Engineer: The target is a DUF2478 domain-containing protein from Hyphomicrobiales: MRRLITIFQDILARDQAKAGHGIYIASKTVHAPRWRGVRAGGVPIISTWIDEAGAGETACFRDLWRRCVAEAARSGALIVYREPGEVLKGAFVEVGAALASQVPVFAVGCRDLSFGHHALVTHCDTIERAFNAAIGRAYLARCAEREAR

The starting design is a 94-residue minibinder: NENKEKYKEKLKAAKELLEALKKILEFAKKNKDDEEILESLRKIRKGLWDIAFAVLDALMAVPTNEEERKEKKAIALEIFSVLTSFHFAVSGDQ

This is the structural model for those sequences.
């Protein structure tokens, strides 16, 4: 009973976090502590991978990628963050999931990458600008959905 | 008419929040070299985000005409801009 209730609560929390309000952040895993700090400070980041990175290996990569793809696809906005010299790999899977689901993408450090020409991609010079744009867009999208009901 | 009075009330609350956030941001900028002040300001960030979402949710819930809809969207974006600037201004990572 207790474990079933916990699983149900986790499902409900993820459902509620998918409202057009939540932000998916995609980056190298080394940045996970930074994103946990941003989320702890109140920014509505819904990426669950940031809780696993740097805290031990993921127990099941099939489960990880199911979650990441689903979270990115149902986010209100995705931020992809790349520092100079970094080579993104898994983050591009999440970008693809977002674009396929018509989720706007806000890219930092990706101006020379070909996916950045996609109509849903907005380039931001800083992570601060990316969060500002993403939060506003996701919030207004959530509000539009509520009005349509 | 009932919706217009409710809208005015919620819009006033949002405008007051925006002005308070601007003052808090300016305070943070003025004290950018005082780590003790910045640490204290970091502790209120989550509360400010929670207040902002609560105030904006109440405002956005009011049925509005097209002009009012543009107005409430604009103030929401302003609040998020100021709040985001505050969040990162008091961060220790910059």
């Amino acid at each position: 009973m207790r474990r079933l209730i916990t699983i149900f609560q986790d499902i409900l929390a993820r459902d509620q976090a998918k409202a057009g309000h939540g932000i998916y952040i995609a980056s190298k895993t080394v940045h996970a502590p930074r994103w946990r700090g941003v989320r702890a400070g109140g920014v509505p980041i819904i990426s669950t991978w940031i809780d696993e990175a740097g805290a031990g290996e993921t127990a099941c990569f099939r489960d990880l990628w199911r979650r990441c793809v689903a979270e990115a696809a149902r986010s209100g906005a995705l931020i992809v963050y790349r520092e100079p010299g970094e080579v993104l790999k898994g983050a591009f899977v999440e970008v693809g999931a977002a674009l396929a689901s018509q989720v706007p993408v806000f890219a930092v450090g990706c101006r020379d990458l070909s996916f950045g020409h996609h109509a849903l991609v907005t380039h931001c010079d800083t992570i601060e600008r990316a969060f500002n744009a993403a939060i506003g867009r996701a919030y207004l999208a959530r509000c539009a959905e509520r009005e349509a009901r | 008419n009932e919706n217009k009075e409710k809208y005015k009330e919620k819009l006033k609350a949002a405008k007051e929040l925006l002005e308070a956030l601007k003052k808090i941001l300016e305070f943070a900028k003025k004290n950018k070299d005082d780590e003790e002040i910045l640490e204290s300001l970091r502790k209120i960030r989550k509360g400010l985000w929670d207040i902002a979402f609560a105030v904006l949710d109440a405002l956005m819930a009011v049925p509005t005409n097209e002009e009012e809809r543009k107005e409430k969207k604009a103030i929401a974006l302003e609040i998020f801009s100021v709040l985001t600037s505050f969040h990162f201004a008091v961060s220790g990572d910059q």

How does it sit?

Analyst: Binder helix 2 runs from the target's G41–P44 stretch to its helical Y139 and R142. Helix 3 follows the target's helical surface from E147 to E128 and also reaches V38. Every structure and binding effect here is computed by a prediction model, not measured.

Engineer: Classify the variant with binder changes R45N, W49I and H87Y.

Analyst: Strongly affinity-reducing, by prediction. W49 on helix 2 originally covers target G42, V43 and I135, while R45 and helix 3's H87 flank target G41. Isoleucine may leave that patch underfilled, but the variant has no reliable placement to inspect.

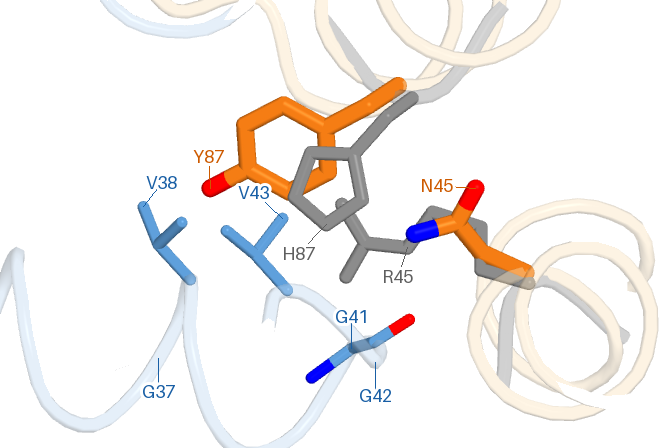
H87Y and R45N on the earlier pose near target V38 and G41, with old side chains gray, new ones orange and target residues blue. Throughout, dashed lines are the polar contacts of just the one model drawn; the text goes by what most predictions agree on, which may be fewer bonds.

Engineer: Should R45N with F80M go into affinity maturation?

Analyst: No, predicted binding falls sharply. N45 still meets target G41, and M80 on helix 3 still meets target I135 and Y139. Binder K72 loses its salt bridge to target E147, but the contacts hardly explain so large a drop.

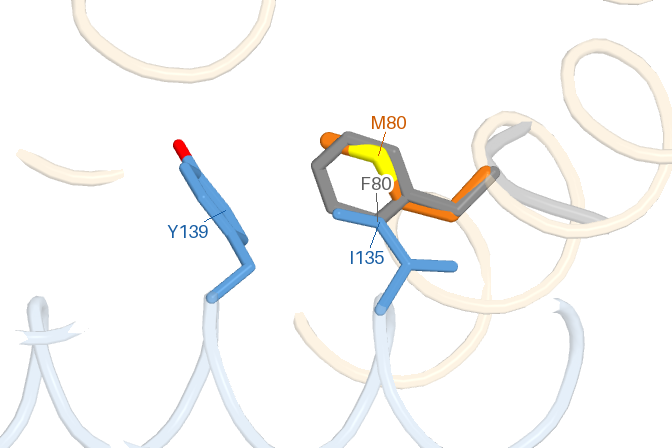
F80M beside target I135 and Y139.

Engineer: Would R45S with K73Y strengthen the grip?

Analyst: Yes, in the prediction. Serine adds a hydrogen bond to the target's G41 backbone, which a short hydroxyl side chain may suit. On helix 3, Y73 keeps lysine's contact with target L140 and adds hydrogen bonds to E147 and the A144 backbone. The pair carries forward as the best design so far.

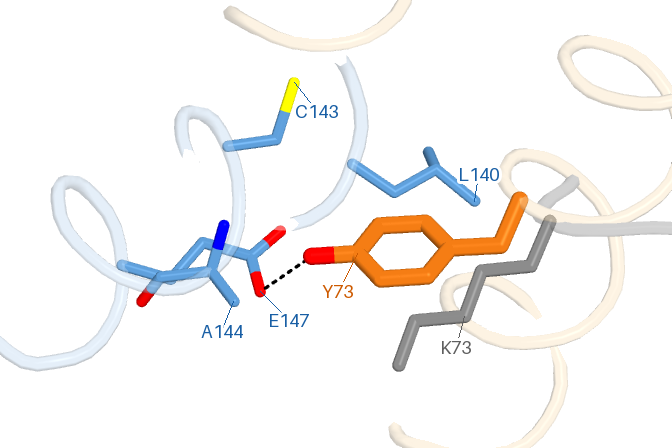
K73Y beside target L140, A144 and E147.

Engineer: Say what Y73K with F80Y does to the interaction.

Analyst: It is predicted to loosen it greatly, leaving no dependable pose. The change at 73 removes the tyrosine that made those hydrogen bonds, while Y80 may push a hydroxyl into the nonpolar contact with target I135 and Y139.

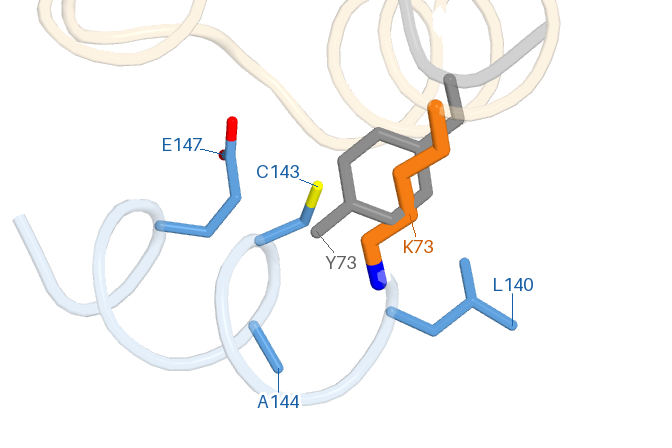
Y73K beside target L140, A144 and E147.

Engineer: How would you classify F53V with S85Y?

Analyst: Affinity-reducing, as modelled. F53 on helix 2 spans target H21, P44 and Y139, whereas valine only grazes Y139. On helix 3, Y85 makes fuller contact with target E128 than serine does, apparently without compensating.

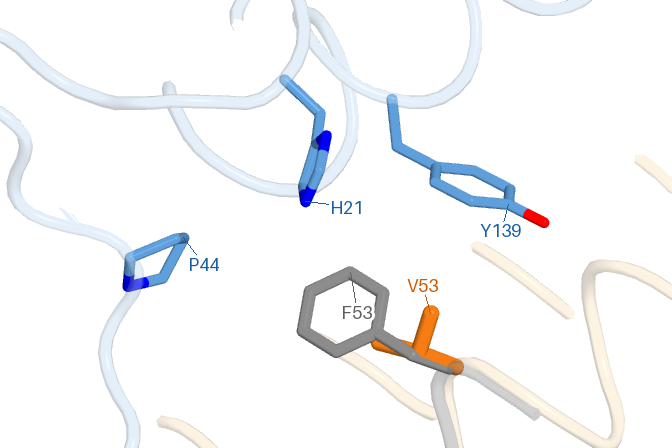
F53V beside target H21, P44 and Y139.

Engineer: Do F53D, L56E and F88L belong in the maturation round?

Analyst: No, expected binding is far weaker, with no trustworthy pose. F53 and L56 on helix 2 lie against target Y139, and carboxylates are probably costly to bury there. Leucine also replaces the helix 3 ring that covers target I127, E128 and F131.

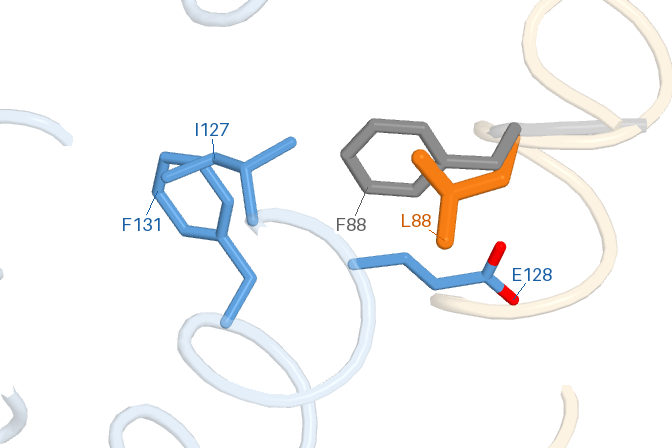
F88L on the earlier pose, near target I127, E128 and F131.

Engineer: Would F80L with T84I give a firmer hold?

Analyst: Yes, the modelled hold strengthens. L80 stays against target I135 and Y139. One helical turn along, I84 keeps threonine's contacts with target F131 and N132 and adds V43 and I135, plausibly filling a hydrophobic space. Binder D57 also gains a salt bridge to target R146. Both changes join the best design so far.

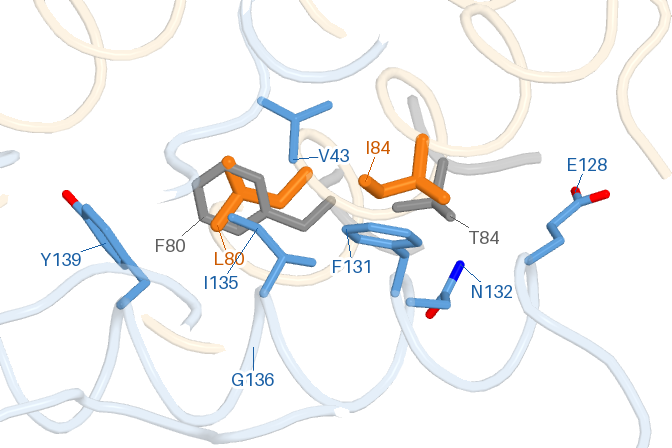
T84I and F80L beside target V43, F131, I135 and Y139.

Engineer: What do W49F, Y73E and H87Y do?

Analyst: They tighten the predicted interaction. F49 gives up target P44 but retains G42, V43 and I135. E73 keeps only target L140. Y87 adds hydrogen bonds to the target's G37 and V38 backbone, perhaps through tyrosine's longer reach. Credit cannot be divided, and all three enter the best design so far.

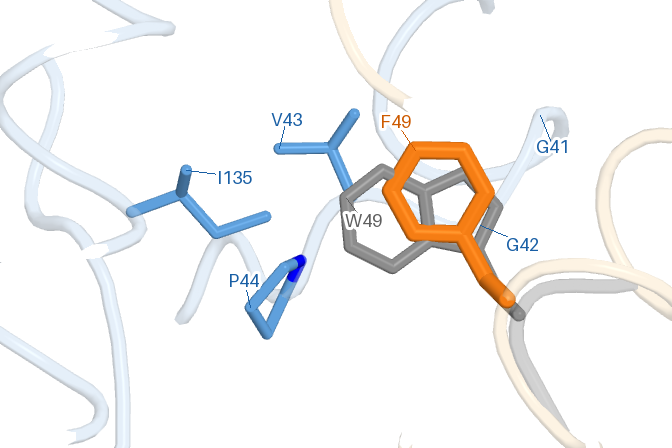
W49F beside target G42, V43, P44 and I135.

Engineer: Classify F53H with S81M.

Analyst: Predicted to be affinity-reducing. The smaller, more polar H53 keeps target Y139 but loses P44. On helix 3, methionine touches target N132 without the hydrogen bonds serine makes there. Either loss could matter.

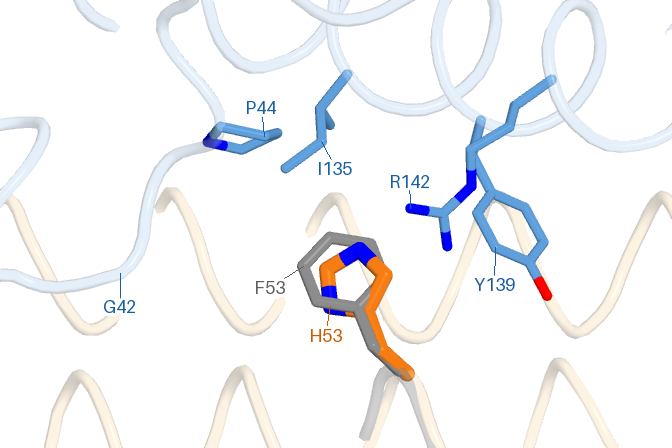
F53H beside target P44 and Y139.

Engineer: Should F49W, A76V and L80F go forward?

Analyst: No, they seem to undermine predicted binding. W49 regains target P44, while F80 and its helix 3 neighbour V76 keep the same partners, including target Y139. Yet binder I84 loses target V43, so the added bulk may disturb the fit.

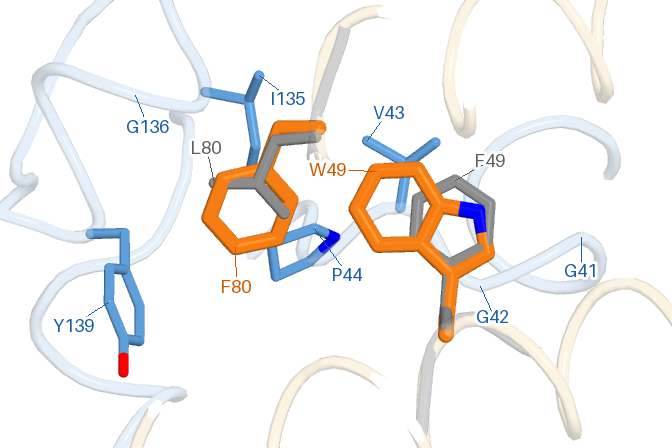
F49W and L80F beside target V43, P44, I135 and Y139.

Engineer: Would K46S with L80Y strengthen the grip?

Analyst: No, the computed grip weakens. On helix 2, S46 preserves the backbone hydrogen bond to target G41 but loses lysine's contact with G42. Y80 keeps leucine's partners, though binder D57 loses a hydrogen bond to target Y139, possibly through crowding.

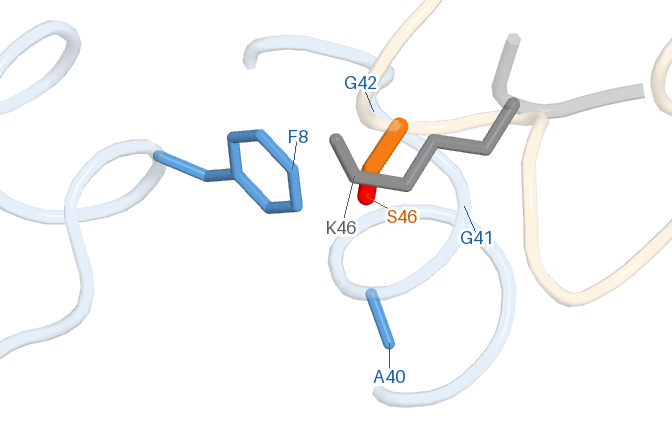
K46S beside target G41 and G42.

Engineer: Say what S45G with F88L does.

Analyst: It loosens the modelled interaction severely. Glycine loses serine's hydrogen bond to target G41, and neighbouring binder K46 lets go of target G41 and G42. L88 retains target E128 but loses hydrophobic I127 and F131. Both helices appear less well anchored.

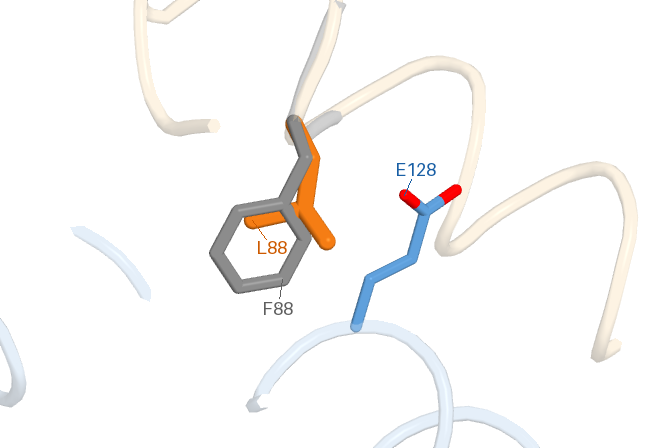
F88L beside target E128.

Engineer: How do you classify D57F, L77H and D93W?

Analyst: Strongly affinity-reducing in the prediction. On helix 2, F57 forfeits salt bridges to target R142 and R146, as W93 in the binder's tail does with target R34. Both rings find new contacts, but these arginines probably prefer acids. On helix 3, H77 loses target L140 and only brushes G136.

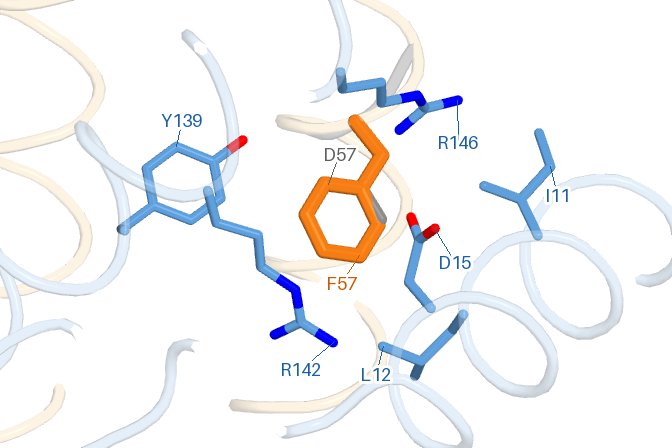
D57F beside target Y139, R142 and R146.

Engineer: Should F49V with Q94M go into maturation?

Analyst: No, predicted binding drops steeply. Valine reaches target G42 but no longer V43 or I135. Terminal Q94 only skims target R34, I127 and E128, and methionine makes no lasting contact, so the missing ring is the likelier cause.

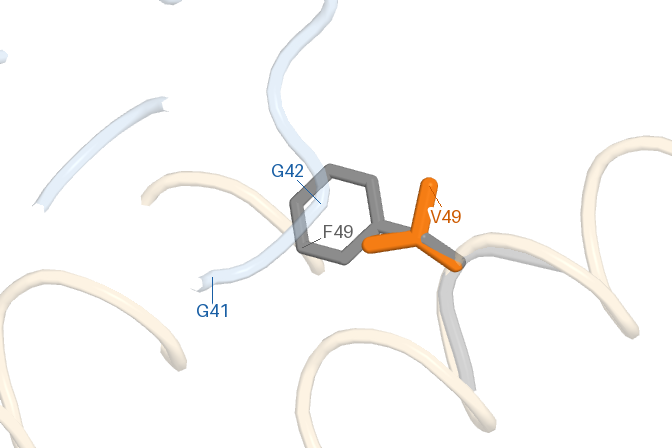
F49V beside target G41 and G42.

Engineer: Would E73A with D93E improve the hold?

Analyst: No, expected binding stays roughly where it is. Alanine still touches target L140, E93 preserves the salt bridge to target R34, and binder R69 regains one with target E147. Both positions seem tolerant of these changes, but neither is kept.

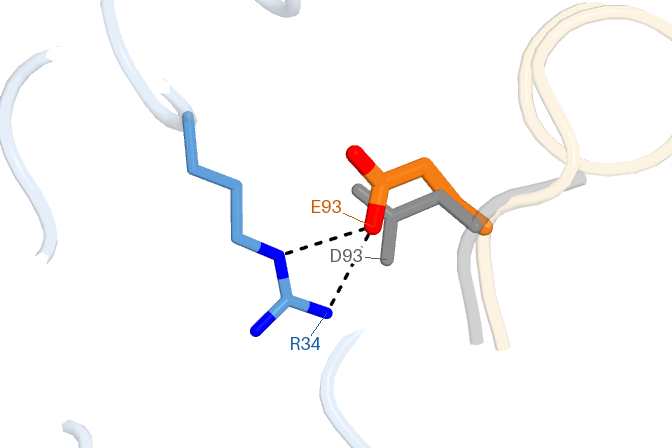
D93E beside target R34.

Engineer: What do Y87M and F88V do to the interaction?

Analyst: They loosen it, by prediction. M87 touches target V38 and V43 but lacks the hydroxyl for tyrosine's hydrogen bonds to the target backbone. V88, like leucine earlier, loses target I127 and F131, suggesting it is too small.

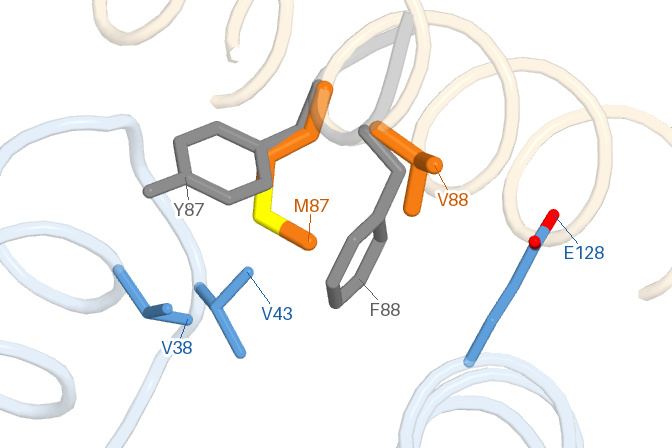
Y87M and F88V beside target V38, V43 and E128.

Engineer: Classify L80Q with I84L.

Analyst: Affinity-reducing, as computed. Both keep their target partners, though binder F49 loses target I135. A polar amide beside I135 may be unfavourable, or leucine may fit less snugly than isoleucine; the contacts do not settle it.

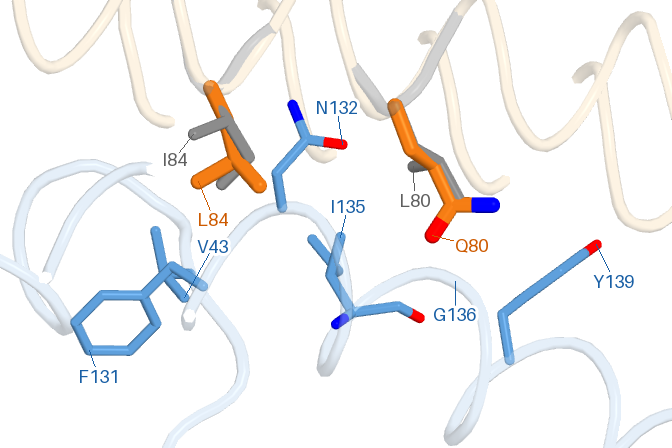
I84L and L80Q beside target V43, F131, I135 and Y139.

Engineer: Which design is best overall?

Analyst: The one carrying R45S, W49F, K73E, F80L, T84I and H87Y relative to the start. Its predicted binding is far better, with a confidently modelled interface: NENKEKYKEKLKAAKELLEALKKILEFAKKNKDDEEILESLRKISKGLFDIAFAVLDALMAVPTNEEERKEKEAIALEILSVLISFYFAVSGDQ

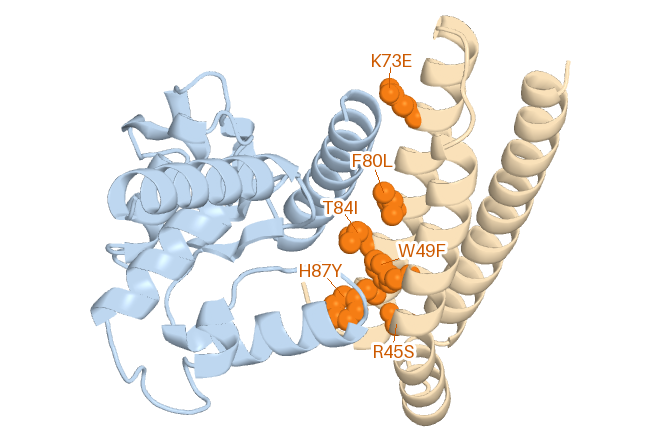
The final complex, target pale blue and binder pale orange, with side chains that differ from the start as orange spheres.

Engineer: What does this target want from a binder?

Analyst: The predictions favor a hydrophobic centre with polar anchors around it, though the changes come in groups, so individual preferences are inferences. Binder F49, L80 and I84 cover target I135 and its surroundings. F53 spans target P44 and Y139, with L56 and M60 also against Y139, while L77 meets L140 and F88 covers I127 and F131.

Around that centre, they favor hydroxyls at binder 45 and 87 for the target backbone at G41 and G37–V38, and at 81 for target N132. K46 lies along target G42, and acids at binder 57 and 93 pair with target R142, R146 and R34. Position 73 appears more forgiving.

They disfavor small aliphatic residues in place of the rings at 49, 53 and 88, charged or polar groups in the centre, extra bulk around 76 and 80, and trading the salt bridges for aromatic contacts.